# A minibinder against a Chitinophaga flava hydroxylase

The starting design was a 72-residue minibinder that sat along an exposed strand of a hydroxylase from Chitinophaga flava, pairing with it backbone to backbone and resting a helix on either side. The target sequence may represent just one domain of the enzyme.

Target: MLVNALDKVIDPELNISIIDLGLVYDLRVDVRAKRIDVDMTLSSPACPMAAMLTGHVKIAANGALPGFDTTVHLVWEPKWNADHISEAGRSILGW

Starting binder: QSIAELLRAAFDYLVARYIGDERAERRAIRKMKDFLGSEEDLEEVLSFLEFDEDTGRLRIPFYPIREFLARQ

The two are predicted to dock like this:
């Protein structure tokens, strides 16, 4: 449910999920504290969609686990590159 | 097959472990094994997952798992 919700968050420029793009680096869930922590990156530090994408991730995760509080951490190491795109994502992009 | 399917099964596995649902645990293991195609890869992916039954902290490190799969 949680991972499926994250997979529905779509990068608006490439029109594929942030999981298939390889933008999500780490997922941590604390069941007792009801916290979700997502480490993710962007294709570029200059990406103008940063706030929109991180906000969509927070909304999606909170919707999947009602009552949990999600923090999205934008990280820059390791640096994202196109090799992080999944086979399914490459197929959608026609690569 | 999308890597999201593997990662979803990994999360289902960790939740099943936490709540003690043996049927859900076996289903998640089978899904991960079907995705990975080998017992050795399953054991490696499981070794990346973190589960603390005392605190209820679950972790799926997406990046190391992707790196492992890319090198297969």
């Amino acid at each position: 449910m949680l991972v499926n919700a994250l997979d529905k968050v779509i990068d608006p420029e490439l029109n594929i999920s942030i999981i298939d793009l390889g933008l999500v680096y780490d997922l941590r869930v604390d069941v007792r504290a009801k916290r979700i922590d997502v480490d993710m990156t962007l294709s570029s530090p200059a990406c103008p969609m940063a706030a929109m994408l991180t906000g969509h991730v927070k909304i999606a995760a909170n919707g999947a686990l009602p009552g949990f509080d999600t923090t999205v951490h934008l990280v820059w190491e390791p640096k994202w590159n196109a090799d992080h795109i999944s086979e399914a994502g490459r197929s959608i992009l026609g690569w | 097959q999308s890597i999201a399917e593997l990662l979803r099964a990994a999360f289902d596995y960790l939740v099943a472990r936490y709540i003690g649902d043996e049927r859900a645990e076996r289903r998640a293991i089978r899904k991960m094994k079907d995705f990975l195609g080998s017992e050795e890869d399953l054991e490696e992916v499981l070794s990346f997952l973190e589960f603390d039954e005392d605190t209820g902290r679950l972790r799926i490190p997406f990046y190391p798992i992707r790196e492992f799969l890319a090198r297969q």

All structures and binding outcomes here came from computed models of the complex, not from measurements.

Binder Gly56, Leu58 and Ile60, in its second strand, hydrogen-bonded to the backbone of target Val31, Val29 and Leu27. The binder's first helix covered the target's N-terminal region, while Phe62, Tyr63 and Arg66 in its fourth helix met the surface around target Gly22, Tyr25 and His84. Each variant was built on the current lead, initially this starting design, and compared with it.

## The strand pairing and the helix beside it

The first mutation was isoleucine 60 to valine, at a binder position whose backbone paired with target Leu27. So here's the deal with this variant: it was predicted to bind about the same, and the lead stood. Valine kept the hydrogen bond, and binder Phe11 picked up contact with target Leu27. Both side chains are beta-branched and suit strands, so one methyl group probably mattered little.

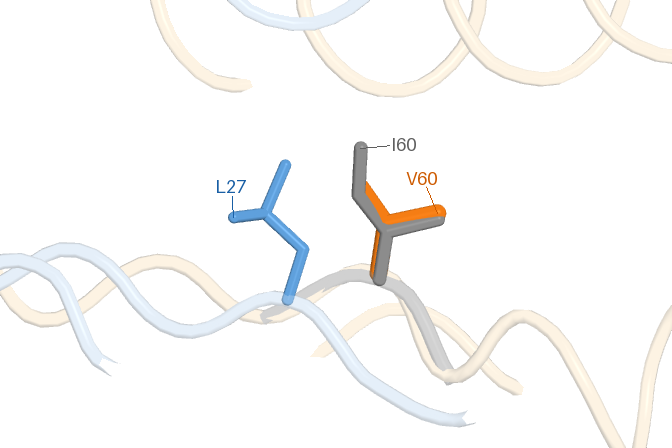
Isoleucine 60 to valine beside target Leu27, with the old side chain gray, the new one orange and target residues blue. Each close-up shows one of several predicted models, with close polar atoms joined by dashes; some don't hold up in repeat predictions, and the text doesn't count them.

Next came phenylalanine 11 to lysine in the binder's first helix, where the ring lay against target Leu2, Val3 and Val29. In the model, this strongly disfavored complex formation, and it was dropped. Lysine only grazed target Met1, Leu2 and Val3. A flexible, charged side chain was presumably a poor substitute for a broad ring on such a greasy patch.

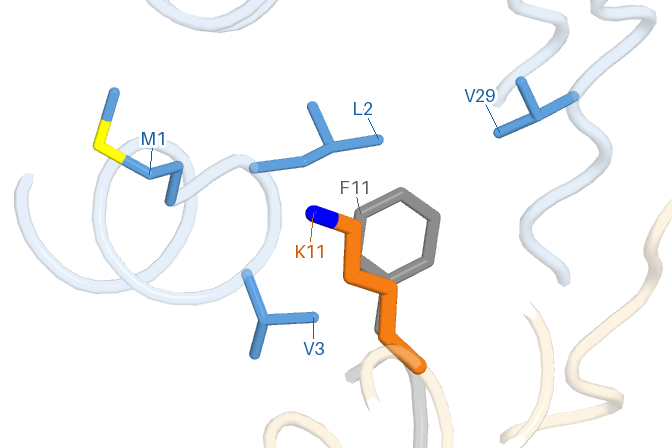
Phenylalanine 11 to lysine, with target Met1, Leu2, Val3 and Val29.

## Along the paired strand

Binder Leu58 paired with the backbone of target Val29 and leaned on Val31. When it came to leucine 58 to isoleucine, predicted binding stayed about where it was, as did the lead. Isoleucine kept the backbone bond but lost the Val31 contact, suggesting that this particular contact was dispensable.

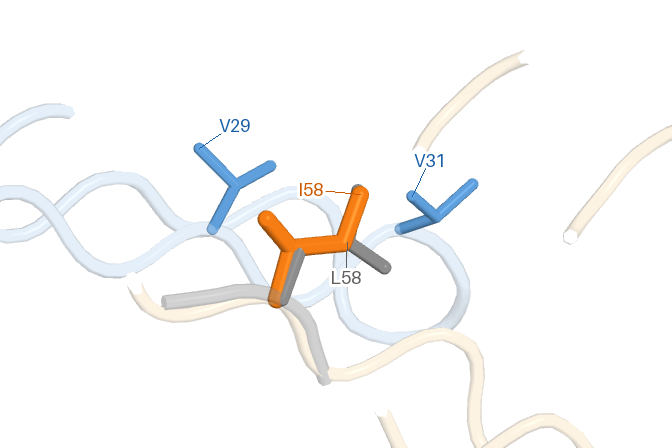
Leucine 58 to isoleucine, with target Val29 and Val31.

Aspartate 54 to glutamine altered the binder loop just before the strand, where a backbone hydrogen bond reached target Arg32. Introducing it left computed affinity roughly intact, and it was not adopted. Glutamine made the same bond, which plausibly explains why the negative charge was not missed.

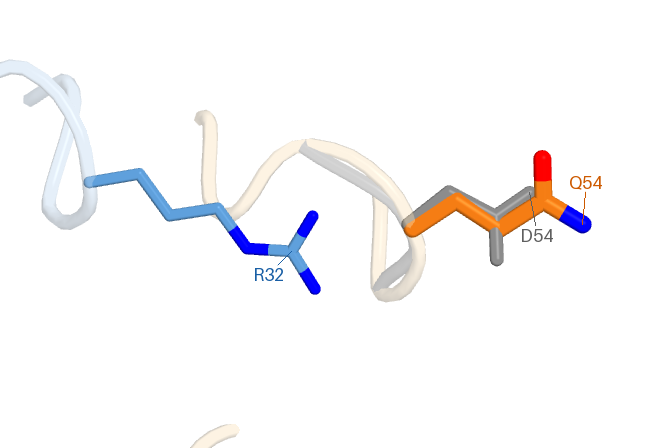
Aspartate 54 to glutamine, with target Arg32.

Arginine 59 to glutamate reversed the charge of a binder strand residue that lay against target Asp26 and Arg28, forming a salt bridge with the former. This variant was predicted to bind the target worse and was set aside. Glutamate still touched both residues, but put a negative charge close to Asp26. Trading attraction for repulsion was the likely cost, and the neighboring Arg28 apparently did not compensate.

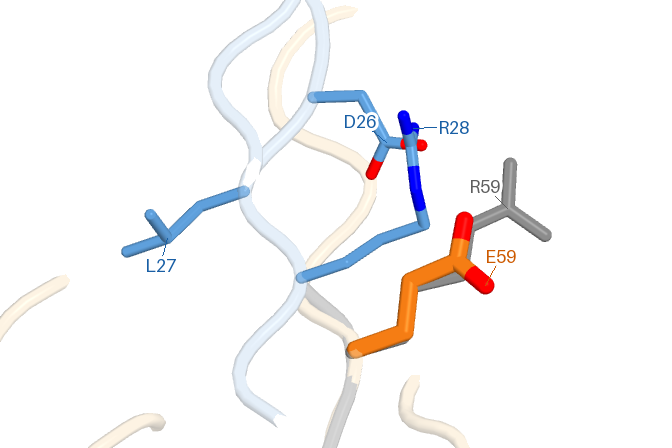
Arginine 59 to glutamate, with target Asp26, Leu27 and Arg28.

Another variant combined leucine 58 to aspartate with arginine 66 to histidine. The binder's leucine had contacted target Val29 and Val31, and its arginine had rested on Gly22. The pair was predicted to strongly disfavor complex formation, so neither mutation was kept.

Asp58 retained the backbone bond but lost Val31. His66 kept Gly22 and added packing and a hydrogen bond to the backbone at target His84, while binder Ile3 and Ala70 reached target Ser86 and Asp83. Since isoleucine had lost Val31 harmlessly, I would suspect aspartate's charge and poor strand propensity, although the two mutations were not separated.

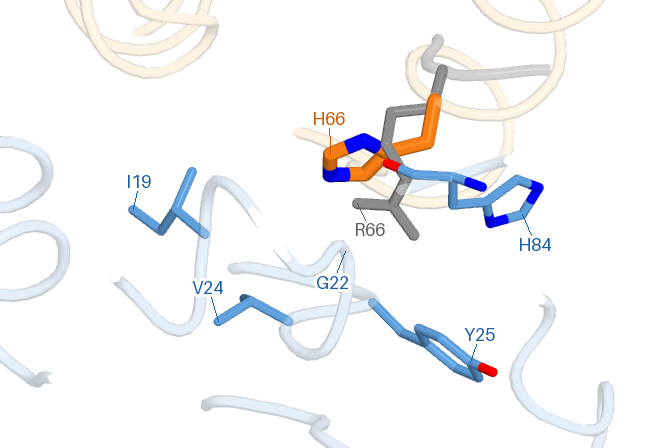
Arginine 66 to histidine, with target Ile19, Gly22, Val24, Tyr25 and His84.

## The first helix

Tyrosine 18 to phenylalanine came together with glutamate 67 to valine. Binder Tyr18 lay against target Val31, whereas Glu67, in the fourth helix, had no steady partner on the target. With this pair, modelled binding stayed about level, and the lead was unchanged. Phenylalanine still met Val31 and Val67 made no steady contact either, so the tyrosine hydroxyl seemed unnecessary.

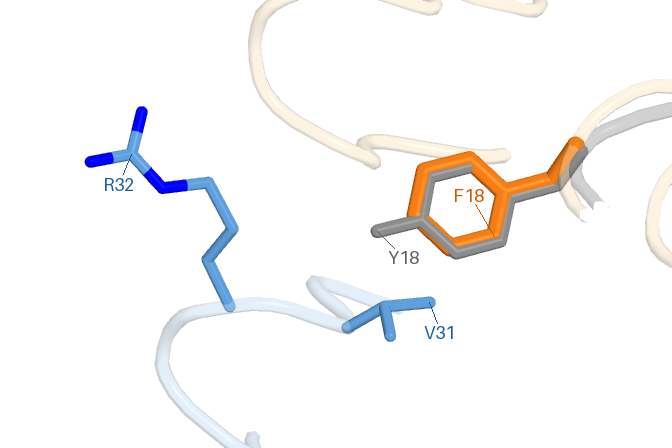
Tyrosine 18 to phenylalanine, with target Val31 and Arg32.

Leucine 7 to alanine shortened a binder side chain that only brushed target Val3 and Ile19. Introducing it kept predicted affinity about the same, and it was not carried forward. Alanine settled against Val3. Binder Arg8 gained a salt bridge to target Asp7, binder Ile60 met target Leu27, and binder Phe62 exchanged target Ile19 for Asp26. The leucine had probably contributed little.

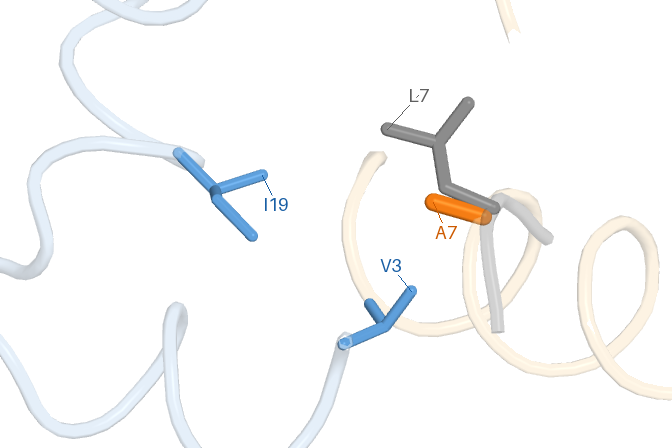
Leucine 7 to alanine, with target Val3 and Ile19.

Leucine 7 to tyrosine was then paired with arginine 8 to glutamine. Next to the loosely placed leucine, binder Arg8 had touched target Val3 and Asn4, hydrogen-bonding to the latter. Here's the deal with this variant: it was predicted to bind better, and it became the current lead.

Tyr7 lay against target Val3 and Ile19, and binder Phe62 also reached Val3. Gln8 contacted target Met1, Val3 and Asn4 and hydrogen-bonded to the backbone of Leu2, Val3 and Asn4. The ring may have filled spare room while the amide satisfied exposed backbone groups at the start of a target helix, but neither mutation could be credited alone.

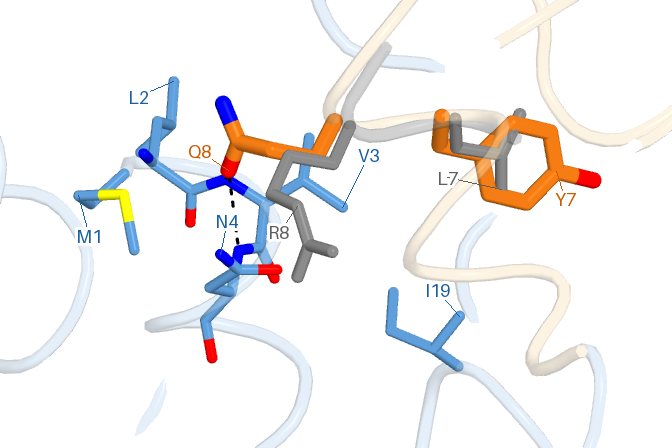
Leucine 7 to tyrosine and arginine 8 to glutamine, with target Met1, Leu2, Val3, Asn4 and Ile19.

## The helices on either side of the strand

In this lead, binder Arg66 rested on target His84 and hydrogen-bonded to its backbone. Arginine 66 to asparagine likely favored complex formation, according to the model, and this variant became the current lead.

Asparagine kept the His84 contact without the hydrogen bond. Binder Ile3, Ile60 and Phe62 gained contacts with target Ile19, Leu27 and Asp26, respectively, while binder Tyr7 lost Ile19 and Phe62 lost Val3. Removing the long side chain may have let the binder settle differently, though the local contacts alone did not explain the gain.

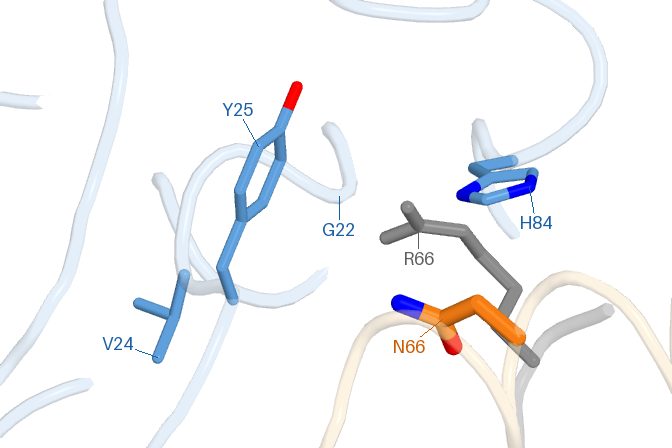
Arginine 66 to asparagine, with target Gly22, Val24, Tyr25 and His84.

Tyrosine 18 to arginine and threonine 55 to alanine changed the binder's helix contact with target Val31 and a loop residue that skimmed target Asp30 and Arg32. When it came to these mutations, computed binding hardly moved, and both were left behind. Arg18 still lay against Val31, probably through its aliphatic stem, and Ala55 remained peripheral. Binder Leu58 lost Val31 without evident cost.

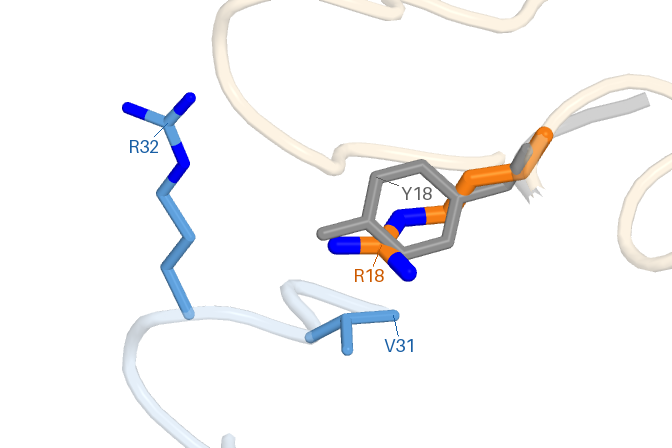
Tyrosine 18 to arginine, with target Val31 and Arg32.

Glutamine 8 to glutamate put a charge on the binder residue that now hydrogen-bonded to the target backbone from Met1 through Asn4. Introducing it roughly preserved predicted affinity, so glutamine stayed. Glutamate kept the packing against Met1, Val3 and Asn4 and the backbone bonds to the latter two. Its similar reach and ability to accept hydrogen bonds probably sufficed, since backbone NH groups are exposed where a helix begins.

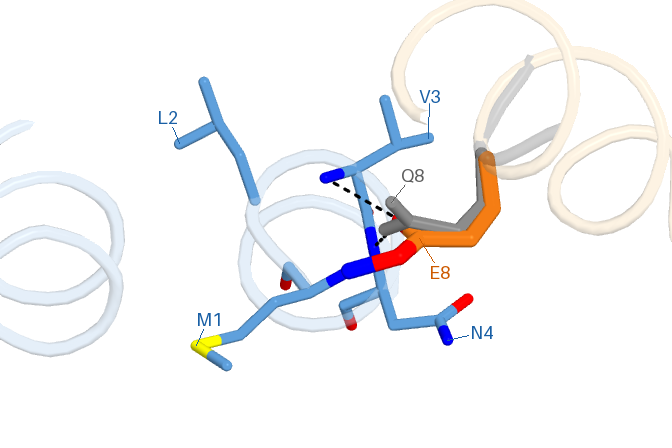
Glutamine 8 to glutamate, with target Met1, Leu2, Val3 and Asn4.

Glutamine 8 to threonine and asparagine 66 to serine shortened the binder side chains facing the target's N-terminal backbone and His84, respectively. This variant was expected to bind the target worse and was discarded. Thr8 touched Val3 and hydrogen-bonded to Asn4 but lost the backbone network, and Ser66 scarcely reached His84. Binder Tyr7 regained target Ile19, while binder Ile60 lost target Leu27. Insufficient reach at either mutated site could have been responsible.

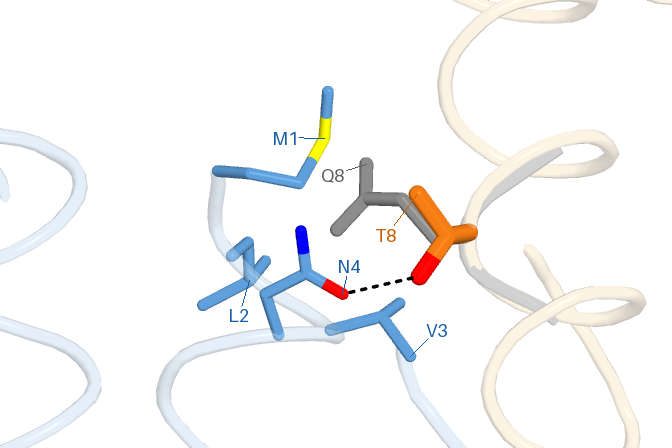
Glutamine 8 to threonine, with target Met1, Leu2, Val3 and Asn4.

Glutamine 8 to arginine and asparagine 66 to arginine restored the starting residues at those same two contacts, leaving binder Tyr7 in place. The combination was predicted to disfavor complex formation, and the lead held.

Arg8 returned to target Val3 and Asn4 without the backbone network, while Arg66 hydrogen-bonded to the backbone of target Asp83 and His84. Binder Tyr7 and Phe11 gained target Ile19 and Val3, but the Ile3, Ile60 and Phe62 contacts that had arrived with Asn66 disappeared. Tyr7 alone evidently could not match the lead. Because restoring Arg66 undid an earlier gain, the cost of Arg8 remained uncertain.

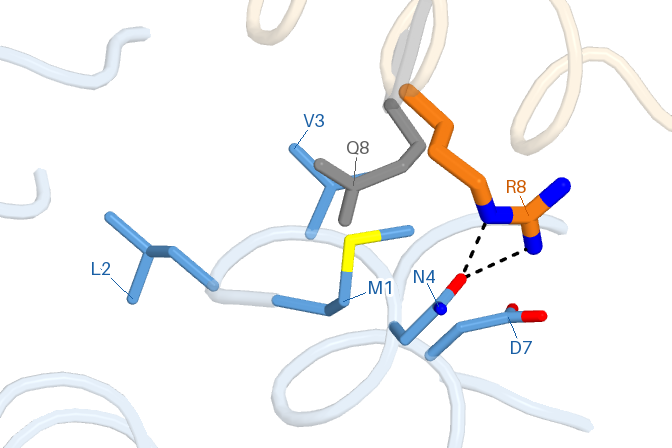
Glutamine 8 to arginine, with target Met1, Leu2, Val3, Asn4 and Asp7.

## The edge around target Asp30 and Val31

Tyrosine 18 to leucine and glycine 56 to histidine involved binder residues that met target Val31, through side-chain packing and backbone pairing, respectively. With these two, predicted binding stayed much where it was, and neither was retained. Both Val31 interactions survived, and His56 added packing and a hydrogen bond with target Arg32. However, binder Phe11 lost target Val29 and binder Leu58 lost Val31, so gains and losses may have cancelled.

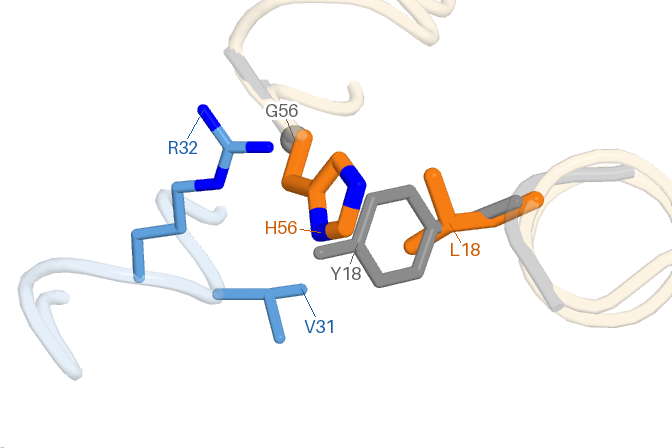
Glycine 56 to histidine and tyrosine 18 to leucine, with target Val31 and Arg32.

Arginine 57 to glutamine neutralized a binder strand residue that lay against target Asp30 in a salt bridge. Introducing it kept modelled affinity about the same, and the lead stood. Glutamine still touched Asp30 and hydrogen-bonded to it, apparently an adequate substitute for the charge pair.

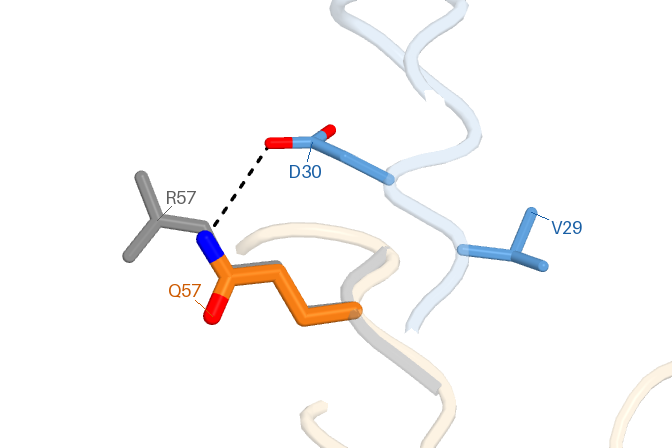
Arginine 57 to glutamine, with target Val29 and Asp30.

## The whole interface

The best design carried leucine 7 to tyrosine, arginine 8 to glutamine and arginine 66 to asparagine. It was predicted to bind far better than the start, with a confidently modelled interface.

Final binder: QSIAELYQAAFDYLVARYIGDERAERRAIRKMKDFLGSEEDLEEVLSFLEFDEDTGRLRIPFYPINEFLARQ

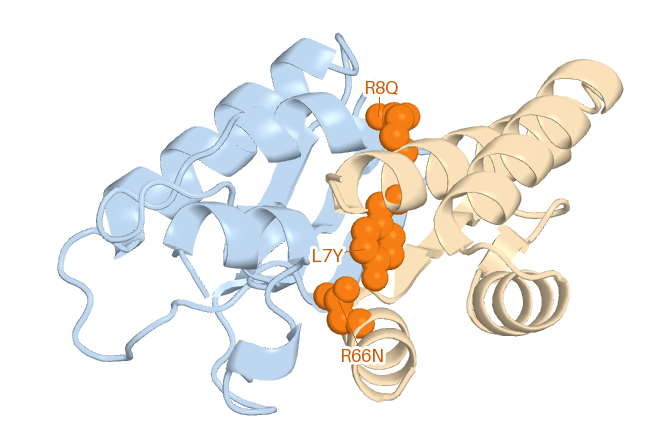
The final complex, with the target pale blue, the binder pale orange and side chains that differ from the start as orange spheres.

The predictions favored a binder strand paired with target Leu27, Val29 and Val31, with hydrophobic, strand-friendly residues at binder positions 58 and 60. They favored arginine at 59 opposite target Asp26, whereas a neutral hydrogen-bond donor sufficed at 57. Binder Phe62 and Tyr63 anchored the region around target Tyr25, though neither was varied.

In the first helix, the models favored a large hydrophobe at 11 against target Leu2 and Val29, and tyrosine at 7 together with glutamine or glutamate at 8 to reach the N-terminal backbone. At 66, asparagine was preferred to arginine beside target His84. Binder positions 18, 54, 55, 56 and 67 tolerated the substitutions tried.

The predictions argued against lysine at 11, an acid at 59 and shortening 8 and 66 together. Aspartate at 58 also looked risky, although it was only tested alongside histidine at 66.